# A minibinder for a bacterial CBS domain-containing protein

The target is a bacterial CBS domain-containing protein, or possibly one domain of it.

Target sequence: MKSRTVDSIMLPCPENLPLTPSVASGEKIVRAVELMIGHNLDRIAVIRDRRAIGMVRLEEAFKELGLEMPVPGNPE

Starting binder, 84 residues: DEEEEERVRRRLRRLRRYRRQIERNYRRALRKLRDEERELADSDGEESDDIAEMIRTLRLYLRYLQQQLNRVNREIERVIRENA

The site combines a largely hydrophobic helical surface, including target V30, V33, I37, L58, F62 and L65, with a loop running from L67 through P70 to the end of the chain. Target S3, K28, E34, N40 and E68 offer polar partners. The binder's first helix lies against the loop, while its second also covers the helical surface.

All structures here are predicted, and every binding outcome is computed from them rather than measured. Each design is compared with its parent, the best design up to that point, and all mutations are in the binder.

## Y18→K and I22→F

The variant carrying Y18→K and I22→F is predicted to bind about the same as the parent. In the first helix, Y18 rests against target P70, V71 and P72, whereas lysine only grazes P72. At position 22, phenylalanine meets target P70 as isoleucine does. Either the tyrosine contacts are dispensable or the new ring compensates for them. The parent stays.

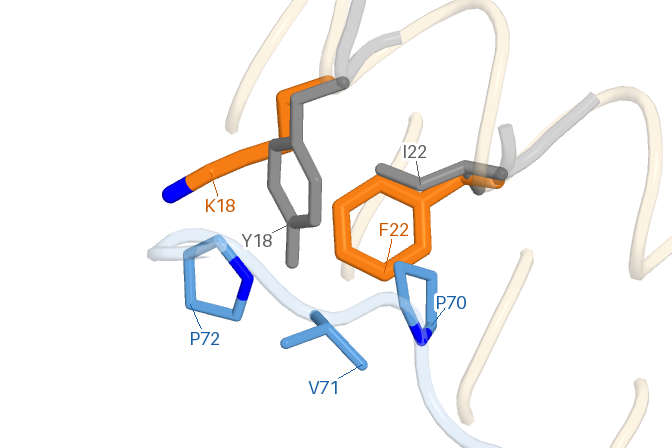
Y18→K and I22→F beside target P70, V71 and P72, with old side chains gray, new ones orange and target residues blue. Throughout, dashed lines are the polar contacts of just the one model drawn; some don't hold up in repeat predictions, and the text doesn't count them.

## D49→A

Introduced into the second helix, D49→A leaves predicted affinity essentially unchanged. Neither aspartate nor alanine makes a lasting contact with the target, which probably explains why the charge matters little. The mutation is not kept.

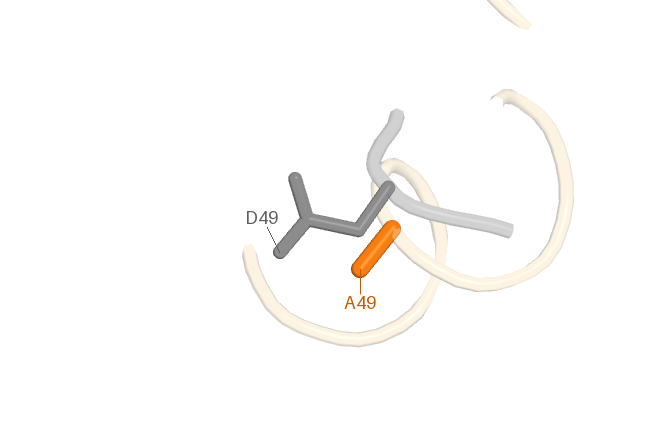
D49→A, with no target residue near enough to be drawn.

## T57→A

Set against the parent, T57→A is judged better in predicted binding. Threonine in the second helix leans on target L65, while alanine lightly touches V30, F62, L65 and L67. Elsewhere, binder N25 gains contact with target P70, and binder D50 a hydrogen bond to the target M1 backbone. Removing a branched, partly polar side chain may let the helix settle against this hydrophobic patch. This design becomes the parent.

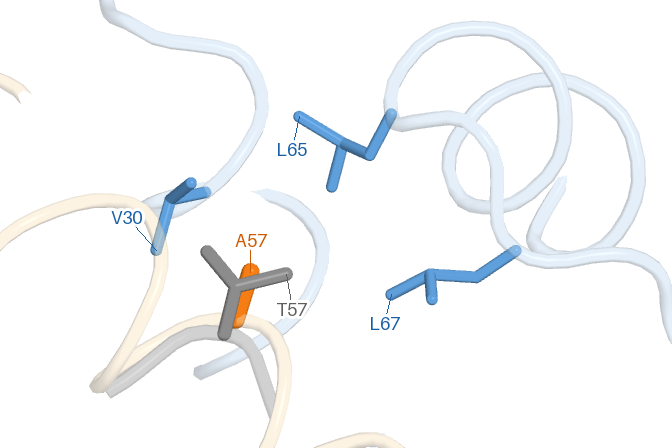
T57→A among target V30, L65 and L67.

## R56→Q and R63→H

With R56→Q and R63→H, the binder is expected to hold the target about as well as before. Both lie in the second helix. Glutamine retains contact with target V30 but gives up the salt bridge to E34, and histidine only skims target I37, where arginine lies close. Binder M54 gains contact with target M1, while binder N25, D50 and E53 lose interactions. These changes appear minor or offsetting, and neither mutation is retained.

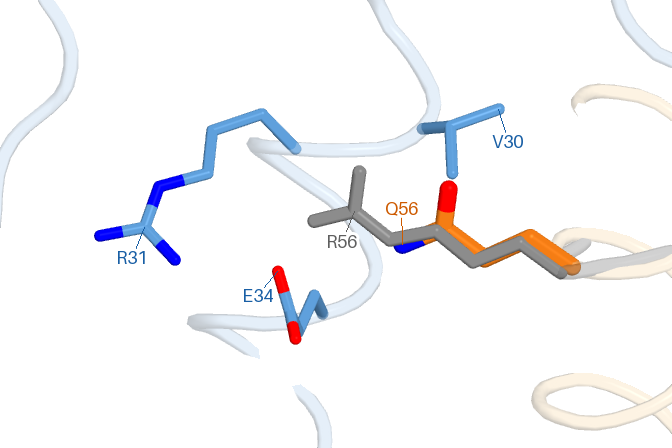
R56→Q near target V30, R31 and E34.

## D50→S

For D50→S versus the parent, modelled binding is equivalent. Serine loses the second helix's hydrogen bond to the target M1 backbone, and binder N25 parts from target P70. Both interactions arrived with A57, so they seem unlikely to explain its benefit. D50 stays.

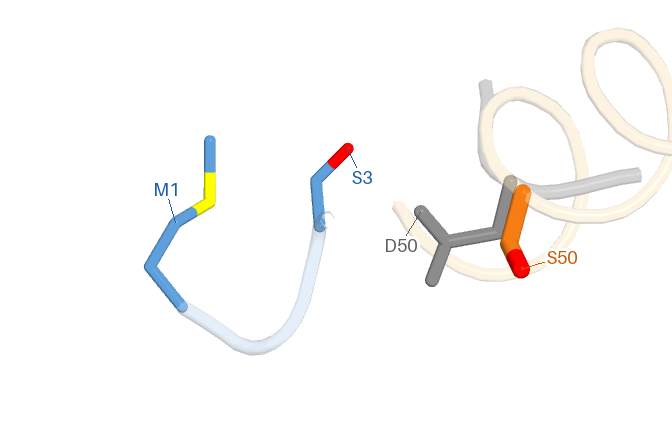
D50→S beside target M1 and S3.

## Q21→L and E53→Q

The design combining Q21→L and E53→Q is predicted to bind much as the parent does. Position 21, in the first helix, only brushes target P70 and V71 with either side chain. In the second helix, E53 hydrogen-bonds to target S3 and rests on V30, while glutamine scarcely reaches either. The hydrogen bond may contribute little because water competes for it. Neither mutation is kept.

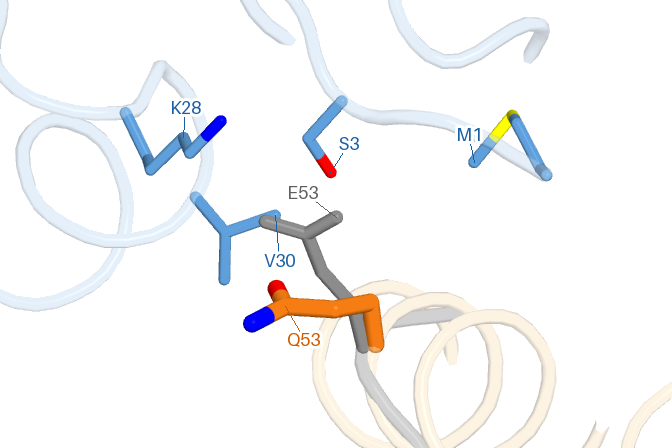
E53→Q with target M1, S3, K28 and V30.

## Q67→K

Placed in the second helix, Q67→K conserves predicted affinity. Glutamine makes glancing contact with target I37, and lysine hydrogen-bonds to that residue's backbone. Meanwhile, binder D50 loses its bond to target M1. A new hydrogen bond need not bring a net gain, and the parent stands.

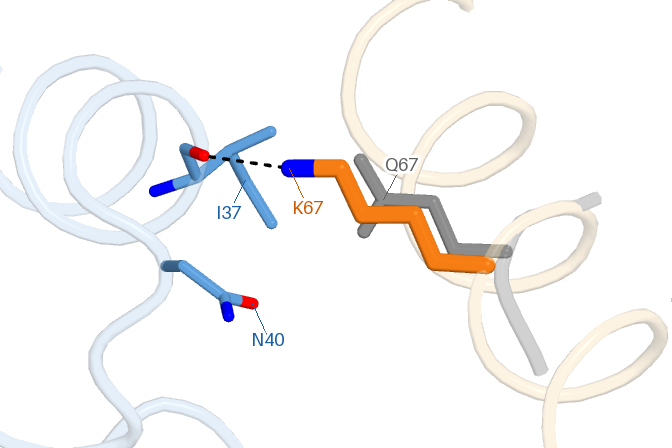
Q67→K beside target I37 and N40.

## M54→F and L58→Y

Compared with the parent, the design with M54→F and L58→Y is judged worse in computed binding. In the second helix, position 54 trades a faint contact with target L65 for packing against M1, while binder position 58 still meets target L67. The larger aromatic side chains may fit less comfortably, but the contacts show no clear cause, and neither mutation can be blamed alone. Both are dropped.

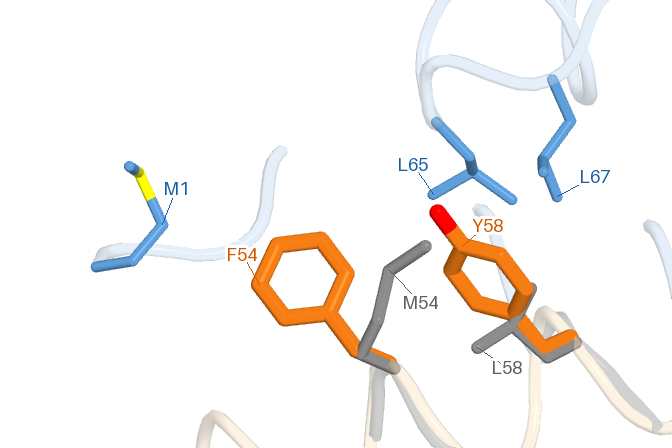
M54→F and L58→Y near target M1, L65 and L67.

## Q67→R

With Q67→R, the binder is expected to hold the target better. In place of glutamine's light touch on target I37, arginine forms a hydrogen bond to target N40. The bond from binder D50 to target M1 again disappears. Since lysine brings no gain here, positive charge alone seems insufficient; the reach and hydrogen-bonding geometry of the guanidinium group are likelier explanations. R67 joins A57 in the new parent.

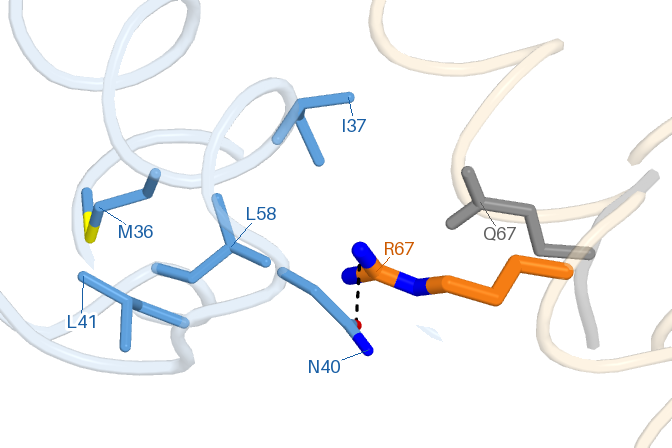
Q67→R with target M36, I37, N40, L41 and L58.

## I22→W and R56→H

For I22→W with R56→H versus the parent, modelled binding is weaker. Isoleucine sits against target P70, but tryptophan finds no stable contact. Binder Y18 also loses target P70 and V71, and binder N25 loses a hydrogen bond to the target E68 backbone. Histidine gives up arginine's contact with target V30 and salt bridge to E34, instead touching and hydrogen-bonding to E34. The bulky indole may unsettle the loop, although its effect cannot be separated from histidine's. The parent is retained.

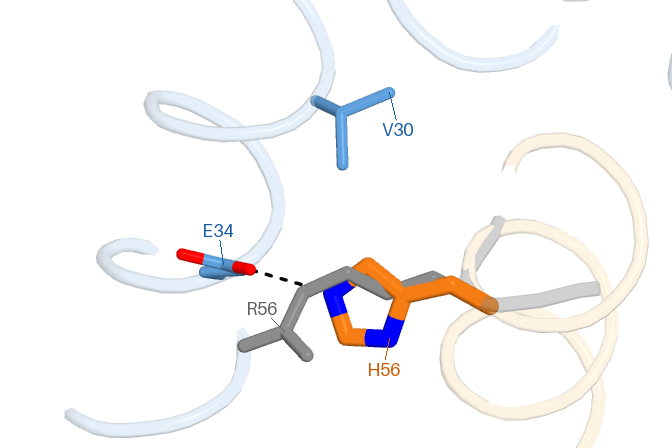
R56→H beside target V30 and E34.

## N25→L and Y64→F

The variant with N25→L and Y64→F is predicted to bind tighter than the parent. In the first helix, leucine replaces asparagine's hydrogen bond to the target E68 backbone with packing against that residue, and keeps contact with P70. In the second, phenylalanine preserves tyrosine's contacts with target I37, L58, F62 and M69, and adds P70.

Both mutations remove polar groups from a largely nonpolar region, plausibly lowering the cost of shedding water. Their separate contributions are unknown, and they pass together into the new parent.

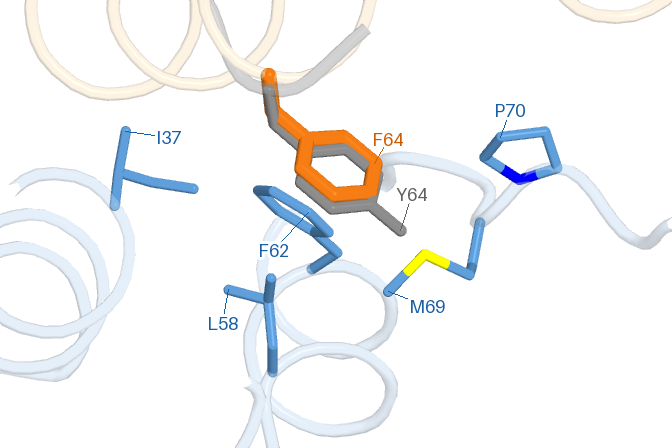
Y64→F among target I37, L58, F62, M69 and P70.

## L58→V

Introduced into the binder, L58→V gives about the same predicted affinity. In this parent, leucine only grazes target L67, as does the smaller valine. Binder K32 and A57 gain contacts with target L67 and V30, respectively, while binder M54 loses target L67 and binder R71 its hydrogen bond to target N40. The position seems to tolerate a shorter aliphatic group, but leucine stays.

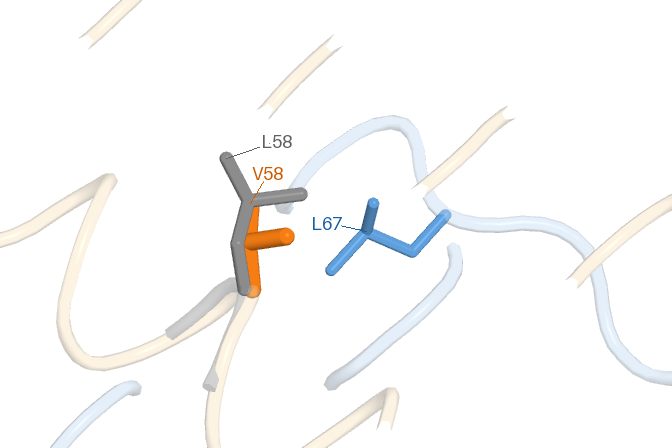
Binder L58→V beside target L67.

## Y61→D

Assessed against the parent, Y61→D is judged far worse in predicted binding. From the second helix, tyrosine nestles against target F62, L67 and E68 and hydrogen-bonds to the E68 backbone. With aspartate, the binder cannot be placed reliably, so its contacts are unknown. A short, charged side chain probably leaves a gap while bringing a carboxylate into hydrophobic surroundings. Y61 is retained.

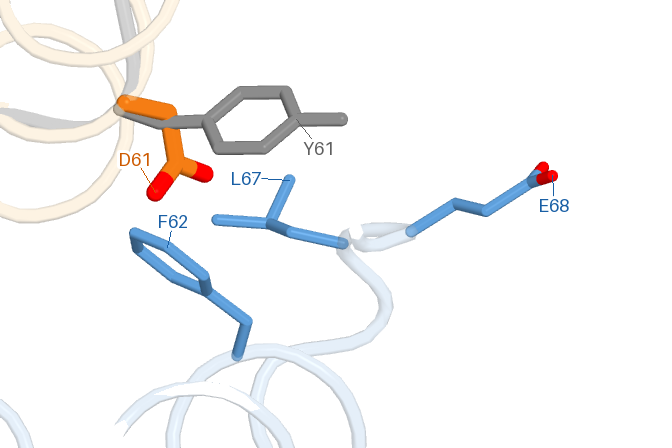
Y61→D, with the variant laid onto the parent's pose, near target F62, L67 and E68.

## R56→L

With R56→L, the binder is expected to hold the target about equally well. Arginine in this parent contacts target V30 without a steady salt bridge to E34, and leucine supplies the same contact. The hydrocarbon portion of the side chain may be enough here. The parent is unchanged.

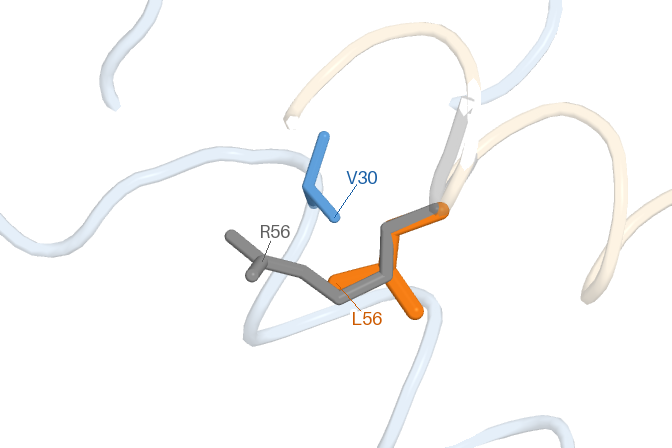
R56→L beside target V30.

## R28→L

For R28→L versus the parent, computed binding is equivalent. The first helix loses its salt bridge to target E68, and leucine makes no persistent contact. Binder Q21 gains a hydrogen bond to that glutamate, which may compensate, or the salt bridge may simply be worth little. R28 stays.

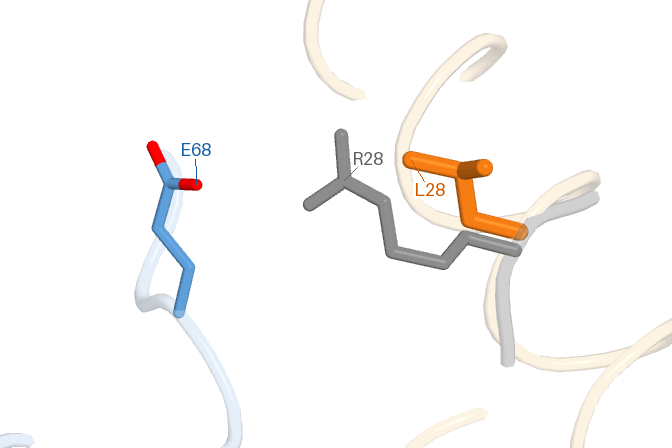
R28→L near target E68.

## D50→T and R56→T

The design with D50→T and R56→T is predicted to bind about as tightly as the parent. Position 50 exchanges a marginal contact with target K2 for a hydrogen bond to the M1 backbone, while position 56 keeps touching target V30. Both positions again appear tolerant, and neither mutation is carried forward.

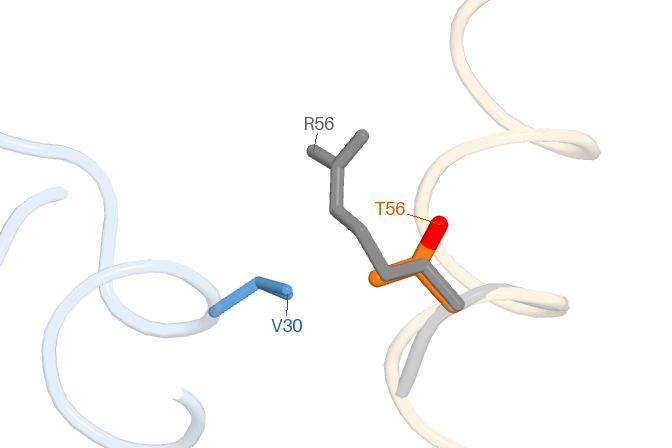
R56→T beside target V30.

## The resulting binder

The best design overall carries N25→L, T57→A, Y64→F and Q67→R. Its predicted binding is far better than that of the starting design, and its interface is modelled with confidence.

Final sequence: DEEEEERVRRRLRRLRRYRRQIERLYRRALRKLRDEERELADSDGEESDDIAEMIRALRLYLRFLQRQLNRVNREIERVIRENA

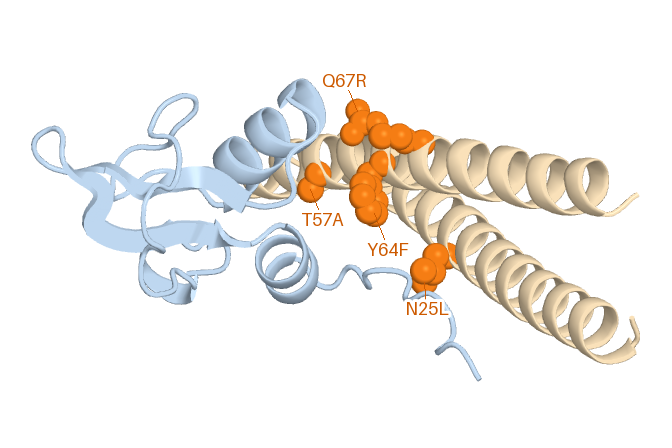
The final complex, with the target pale blue, the binder pale orange and side chains that differ from the start as orange spheres.

## What this target wants from a binder

The predictions favor a hydrophobic core on the binder's second helix. Tyrosine at 61 spans target F62 and the loop, while a small alanine suits position 57. Binder L60 covers target V33 and E34, and binder L65 meets target P70, though neither is tested by mutation. Phenylalanine at 64 and leucine at 25 in the first helix are favored as a pair, both meeting target P70. At the polar edge, arginine at 67 reaches target N40 and is preferred over glutamine, whereas lysine offers no gain.

Binder positions 28, 49, 50, 53 and 56 accept at least some substitutions with little predicted effect, suggesting that their charges are secondary. The predictions argue most strongly against aspartate at 61, and also against pairing F54 with Y58 or W22 with H56. Overall, they favor closely fitted nonpolar side chains over added bulk, with a well-placed hydrogen-bond donor at the rim.